# Fitting a helical minibinder to a dephospho-CoA kinase

A tyrosine on one of the target's strands marks this binding site, where nonpolar side chains mix with charged ones. The target is the GTP-dependent dephospho-CoA kinase of Methanococcus vannielii, and a 71-residue minibinder meets it with two helices. All structures and effects on binding described here are computed, and none has been tested experimentally.

Target sequence: MYILTDKVATELKKPFGKVYKELNSIEGKVISIGDVTTKHLLSNGIVPDLSILDFKTKRNVPVEIPHKFKTVFEVYNPPGYISDEAIERIKYLSTIDDRDMALIVKGEEDLLTLPVIKYFPEDTSVIYGQPDEGMVVLKITKELKQKIEKLLKDMEER

Starting binder: HEEGETPEERQERIENLLALIMLLQRLIRRGYRRMRENGGMSEEDREHIMRMARRMLELMEELLEEIREMQ

Predicted complex (target, then binder):
């Protein structure tokens, strides 16, 4: 039996500073990943600069988001993949200075978090949902990009 | 760790590290569920999940070292 088990459990139960019930600490460009995450941000008066959306209950069931995005893009991204189309779209989106954009993903959007971190500028906040912890915030830093690039290289090796 | 790191920068790095671990956990879980729904796991998909899991373990070791140093 490990004496540190309760102490480690206590540390892991603490909200880290980027998992918030309140969203008032989010700075800079904001990218939301996932339909539920985006809906929550909008209901709190935060319009993401880019929202990446898909539909998981029956694959093609639309999520009810009562918000009209300024610009909407679409991409195909098969489950378990990061498609070339998705990479090129994310690269393009990272180079434009626009807001209130949506990227509608036919397929699964979760893995697209990785190229978002690779290509979007430092100080961008990437927000995704965690069922047990609420919303999680990743702030793009040089160090985070380095970790993501190594992970992406691991995925390219087949 | 980089020299000249402020306490605020260190805290941000630790919080990102934990958030990245949580993201990888989510991605692994979704990958496993997808493979079960497809009636099996291709060797390629299994290798991708294993590489994410190995990366997550490395990040967890890094997190434990950071926690040890916070005391």
């Amino acid at each position: 039996m490990y004496i540190l088990t309760d102490k480690v459990a206590t540390e892991l139960k603490k909200p880290f500073g980027k998992v918030y019930k309140e969203l008032n600490s989010i700075e800079g460009k904001v990218i939301s990943i996932g339909d539920v995450t985006t809906k929550h941000l909008l209901s709190n008066g935060i319009v993401p600069d880019l929202s990446i959306l898909d539909f998981k209950t029956k694959r093609n069931v639309p999520v009810e988001i009562p918000h009209k995005f300024k610009t909407v893009f679409e991409v195909y991204n098969p489950p378990g993949y990061i498609s070339d189309e998705a990479i090129e779209r994310i690269k393009y989106l990272s180079t434009i200075d626009d807001r209130d954009m949506a990227l509608i993903v036919k397929g699964e959007e979760d893995l697209l978090t990785l190229p978002v971190i690779k290509y979007f500028p430092e100080d961008t906040s990437v927000i995704y949902g965690q069922p047990d912890e609420g919303m999680v915030v990743l702030k793009i830093t040089k160090e985070l990009k380095q970790k993501i690039e190594k992970l992406l290289k691991d995925m390219e090796e087949r | 760790h980089e020299e000249g790191e402020t306490p605020e920068e260190r805290q941000e790095r630790i919080e990102n590290l934990l958030a990245l671990i949580m993201l990888l956990q989510r991605l692994i879980r979704r990958g496993y569920r997808r493979m079960r729904e497809n009636g099996g796991m291709s060797e390629e998909d299994r290798e991708h999940i294993m590489r994410m899991a190995r990366r997550m373990l490395e990040l967890m070791e890094e997190l434990l070292e950071e926690i040890r140093e916070m005391q």

Each design mutates the best design so far and is compared with it. Residues belong to the binder unless marked as the target's.

## Helix 2 and the target's C-terminus

Problem: What happens on helix 2 with histidine in place of Arg51, lysine in place of Arg55 and glutamate in place of Leu64?

Solution: The design ranks far better, and all three mutations are kept. His51 retains the hydrogen bond to the target's Asp154 backbone and adds packing against its Met155 and Arg158. Unlike Arg55, Lys55 avoids target Lys150, which may ease charge repulsion. Position 64 has no steady contact. The binder also shifts, and no single mutation can take the credit.

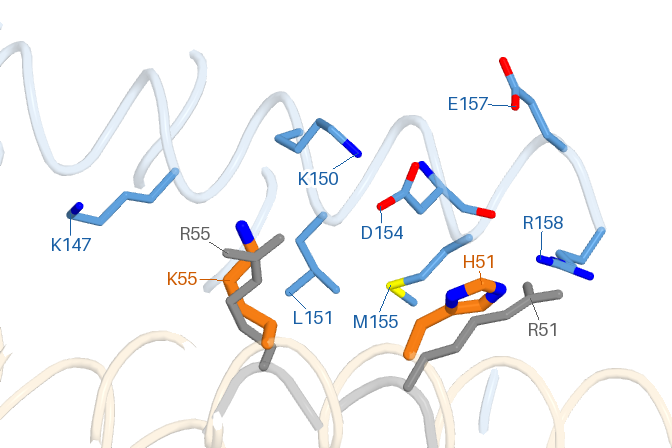
Histidine in place of Arg51 and lysine in place of Arg55 near target Lys150, Asp154 and Met155, with old side chains gray, new ones orange and target residues blue. The close-ups each come from a single predicted structure, whose polar contacts are dashed; the text goes by what most predictions agree on, which may be fewer bonds.

## The central face and its borders

Problem: What about asparagine in place of Leu23, isoleucine in place of Arg30 and lysine in place of Glu44?

Solution: The modelled interface deteriorates sharply, leaving no reliable placement for the binder. On helix 1, Leu23 normally rests against target Thr113 and Tyr128 while Arg30 pairs with target Asp110. On helix 2, Glu44 hydrogen-bonds to target Tyr81. Making a packed position polar while removing a salt bridge is plausibly costly.

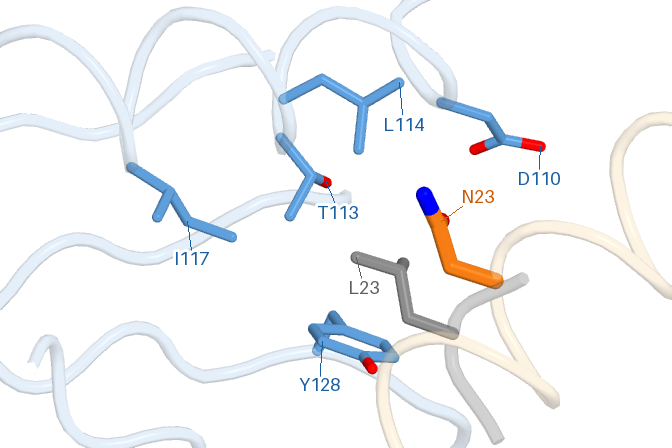
Asparagine in place of Leu23, with target Thr113 and Tyr128.

Problem: How does helix 2 fare with tyrosine in place of His48, tryptophan in place of His51 and isoleucine in place of Met52?

Solution: This design ranks worse. The larger rings still touch the target but lose the histidines' hydrogen bonds to its Gly80 and Asp154 backbones. Ile52 gives up methionine's contacts with target Leu111 and Leu151. Either kind of loss could matter.

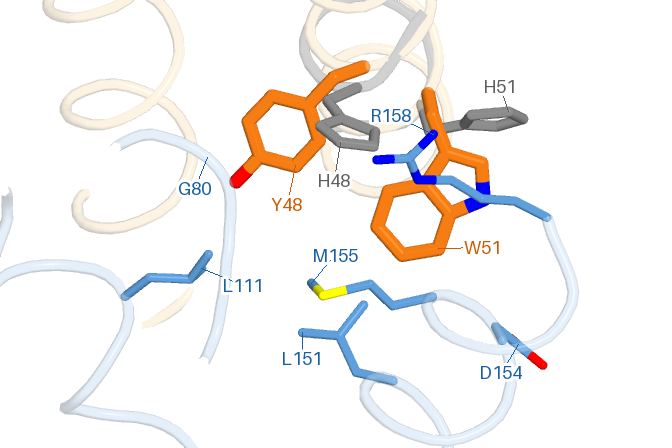
Tyrosine in place of His48 and tryptophan in place of His51, with target Gly80, Asp154 and Met155.

Problem: What follows from asparagine in place of His1, threonine in place of Gln25 and isoleucine in place of Met60?

Solution: The combination is predicted to be very damaging. None of the original residues touches the target steadily. Thr25, on helix 1, now meets target Thr5, and the binder shifts, separating Met52 from target Leu111. These contacts do little to explain so large a drop.

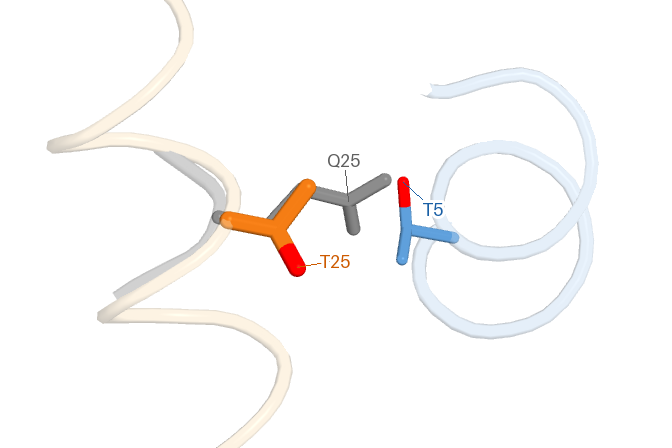
Threonine in place of Gln25, with target Thr5.

Problem: What is the effect of leucine in place of Asn16, alanine in place of Glu64 and tryptophan in place of Ile67?

Solution: The result ranks far worse. On helix 1, Asn16 hydrogen-bonds to the backbone of target Lys139, which a leucine side chain cannot do. That loss may outweigh the new helix 2 contacts, Ala64 with target Leu4 and Trp67 with target Val8 and Glu11.

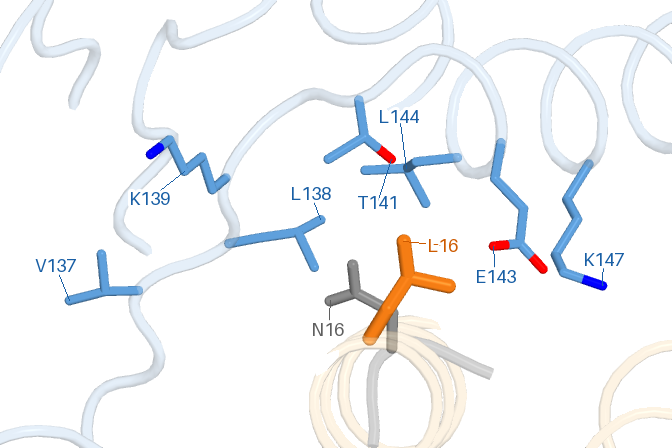
Leucine in place of Asn16, with target Lys139, Thr141 and Leu144.

Problem: What comes of phenylalanine in place of Ala19, glutamine in place of Arg34 and serine in place of Glu47?

Solution: Together they are predicted to be very harmful, and the binder finds no dependable position. Ala19 on helix 1 sits against target Leu138 and Tyr128, where a ring may not fit. Glutamine also lacks the charge that pairs Arg34 with target Glu108. Glu47 only grazes target Arg158.

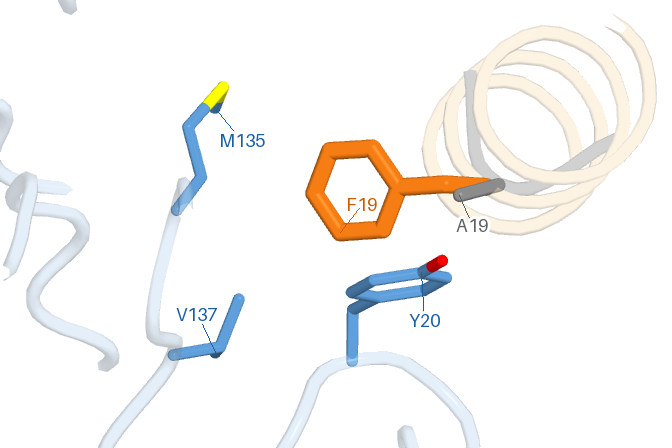
Phenylalanine in place of Ala19, with target Tyr20, Met135 and Val137.

## The flank along the target's N-terminal helix

Problem: How does the design rank with asparagine in place of His1, arginine in place of Leu18 and glutamine in place of Glu62?

Solution: It ranks about the same and is not kept. Leu18 on helix 1 has no steady partner, whereas Arg18 hydrogen-bonds to the target's Glu11 and Lys14 backbones. Gln62 trades a salt bridge with target Lys147 for hydrogen bonds, and position 1 stays free. Extra contacts need not improve a design.

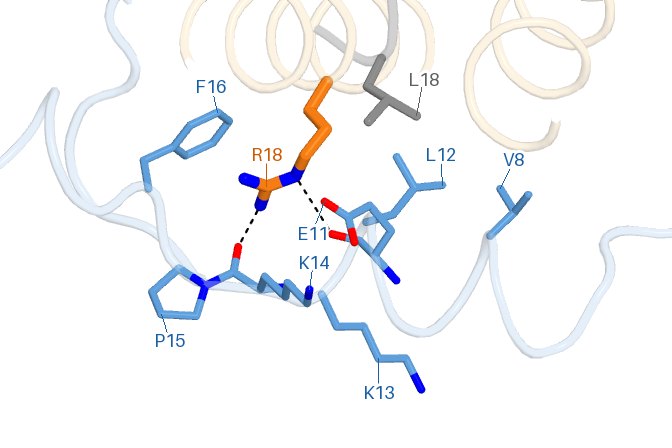
Arginine in place of Leu18, with target Glu11, Lys14 and Phe16.

Problem: What if helix 2 has isoleucine in place of Met60 and arginine in place of both Glu61 and Glu64?

Solution: The mutations are predicted to be harmless but are not carried forward. Ile60 gains packing against target Glu11 and Leu12, while Arg61 makes no steady contact. Arg64 forms a salt bridge with target Glu11 but approaches the target's positive Lys14, so attraction and repulsion may cancel.

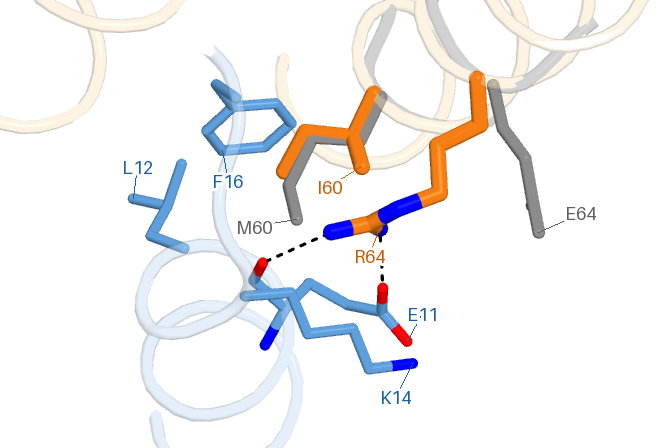
Isoleucine in place of Met60 and arginine in place of Glu64, with target Glu11, Leu12 and Lys14.

## The binder's loops and nearby helical turns

Problem: What happens with isoleucine in place of Ser42, valine in place of His48 and tyrosine in place of Leu59?

Solution: The modelled interface deteriorates greatly. Val48 loses the hydrogen bond to target Gly80 and only brushes target Met155. Loop residue Ile42 has no lasting contact, and Tyr59 stays against target Lys147. Both replacements of His48 lose that bond in poorer designs, suggesting that it matters, though neither is tested alone.

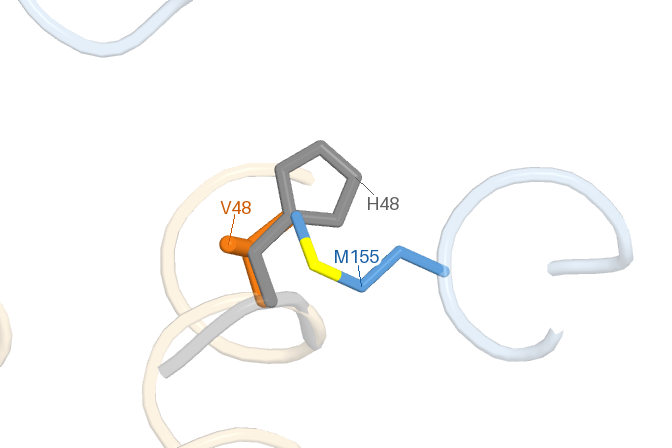
Valine in place of His48, with target Met155.

Problem: What does phenylalanine in place of Glu2 do in the N-terminal loop?

Solution: It is predicted to be slightly helpful and is kept. Glu2 has no steady contact in the best design so far, whereas Phe2 lies against target Glu143. Added packing, or removing a negative charge near that glutamate, may explain the small gain.

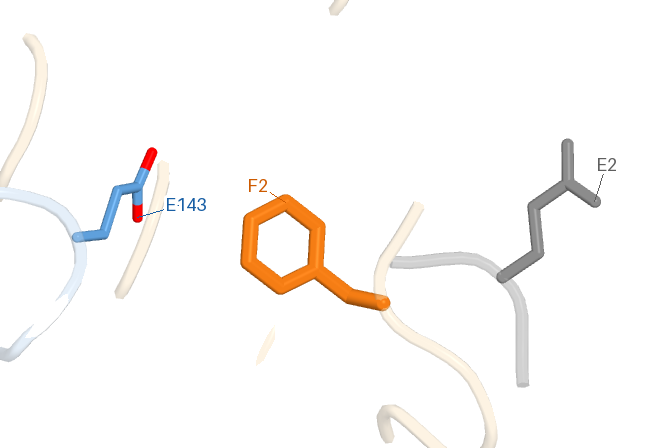
Phenylalanine in place of Glu2, with target Glu143.

Problem: What about methionine in place of Tyr32, isoleucine in place of Met35 and proline in place of Gly39?

Solution: The modelled interface improves, making this the best design so far. The two helix 1 positions lose their contacts with target Thr5 and Tyr2, and none of the new residues touches the target steadily. Elsewhere, Asp45 gains a hydrogen bond to target Tyr81, and Arg13 pairs with target Glu143 as Phe2 leaves it. The benefit may be indirect, perhaps involving a stiffer loop at Pro39.

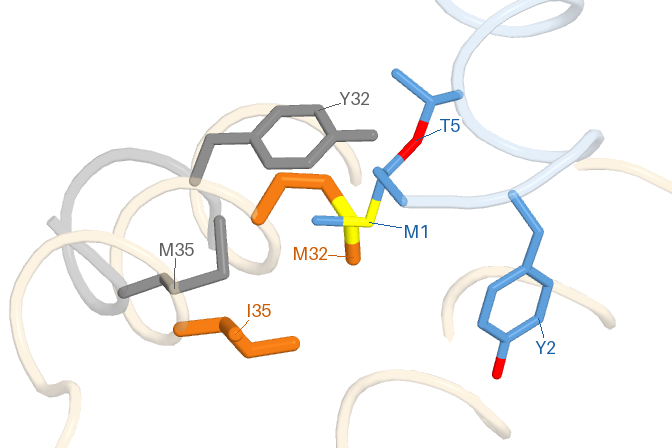
Methionine in place of Tyr32 and isoleucine in place of Met35, with target Met1, Tyr2 and Thr5.

## The rim of the interface

Problem: How does glutamate in place of Arg54 affect helix 2?

Solution: The ranking hardly moves, so Arg54 stays. Arginine only skims target Leu4 and glutamate has no steady partner, which probably explains why reversing the charge matters little.

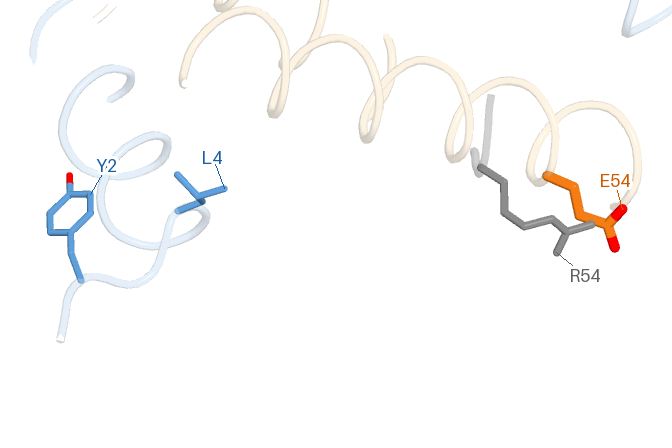
Glutamate in place of Arg54, with target Tyr2 and Leu4.

Problem: What if helix 1 has histidine in place of Leu17, arginine in place of Leu18 and threonine in place of Gln25?

Solution: The set is predicted to be tolerated, without gain, and is not kept. Positions 17 and 18 loosen their contacts with target Lys147 and Val19. Thr25 loses a hydrogen bond to the target's Glu11 backbone but still meets its Leu12. Thr25, Asn1 and Ile60 each appear in a neutral design, so their poor showing together seems to depend on context.

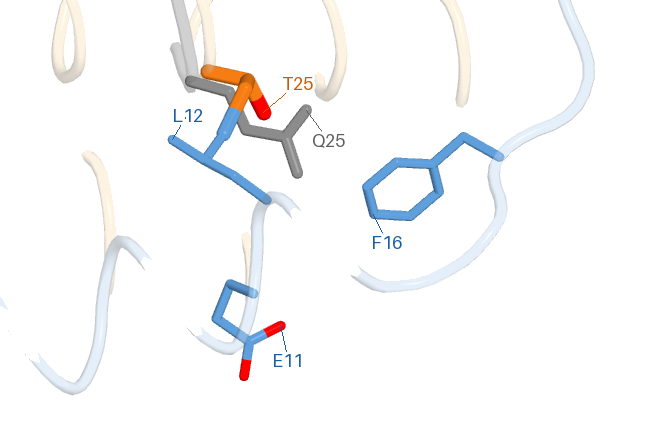
Threonine in place of Gln25, with target Glu11, Leu12 and Phe16.

Problem: What follows from tyrosine in place of Arg34, lysine in place of Asp45 and aspartate in place of His51?

Solution: The design ranks roughly level and is set aside. Tyr34 loses the salt bridge to target Glu108, and Lys45 hydrogen-bonds to the target's Pro79 backbone instead of its Tyr81. Asp51 gives up histidine's hydrogen bonds and sits near the target's like-charged Glu157. A new salt bridge between Glu15 and target Lys18 may partly compensate as the binder shifts.

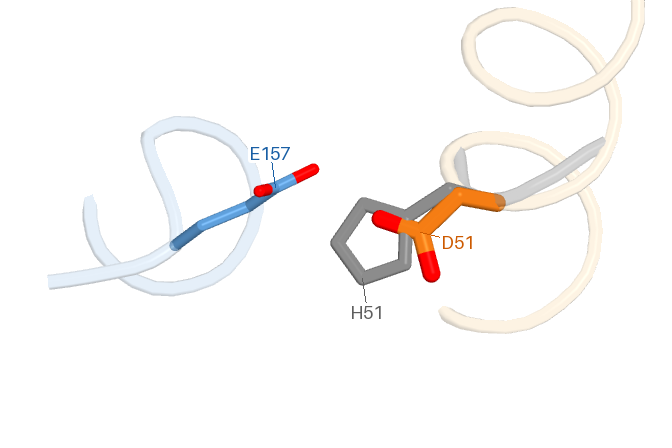
Aspartate in place of His51, with target Glu157.

## The whole interface

The best design overall carries Phe2, Met32, Ile35, Pro39, His51, Lys55 and Glu64, and ranks far better than the start.

Its sequence: HFEGETPEERQERIENLLALIMLLQRLIRRGMRRIRENPGMSEEDREHIMHMARKMLELMEELEEEIREMQ

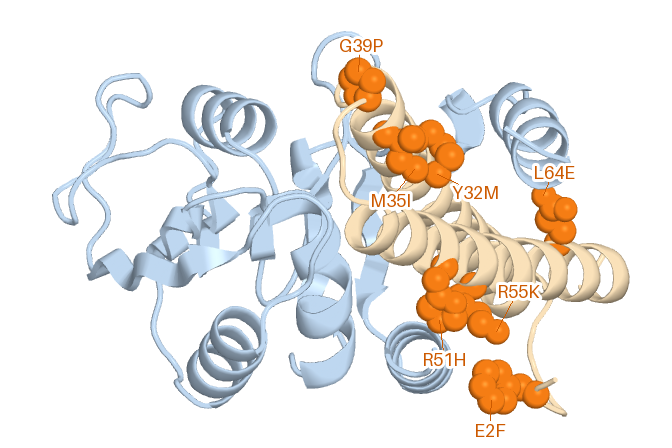
The final complex, with the target pale blue, the binder pale orange and side chains that differ from the start as orange spheres.

The predictions favor a nonpolar face on helix 1 around target Tyr128 and Leu138, with small Ala19 beside Leu20, Met22, Leu23 and Leu27. Polar partners bracket it: Asn16 bonds to the target's Lys139 backbone, and positive Arg30 pairs with its Asp110. On helix 2, they favor hydrogen-bonding His48 at target Gly80, flexible, nonpolar Met52 at target Leu111, and His51 with Lys55 by the target's C-terminus, although position 51 accepts aspartate in one combination.

The changes to avoid, all inferred from combined mutations, are bulk at position 19, polarity at 23, loss of charge at 30 and loss of the hydrogen bonds at 16 and 48. Rim positions such as 18 and 54 appear more forgiving.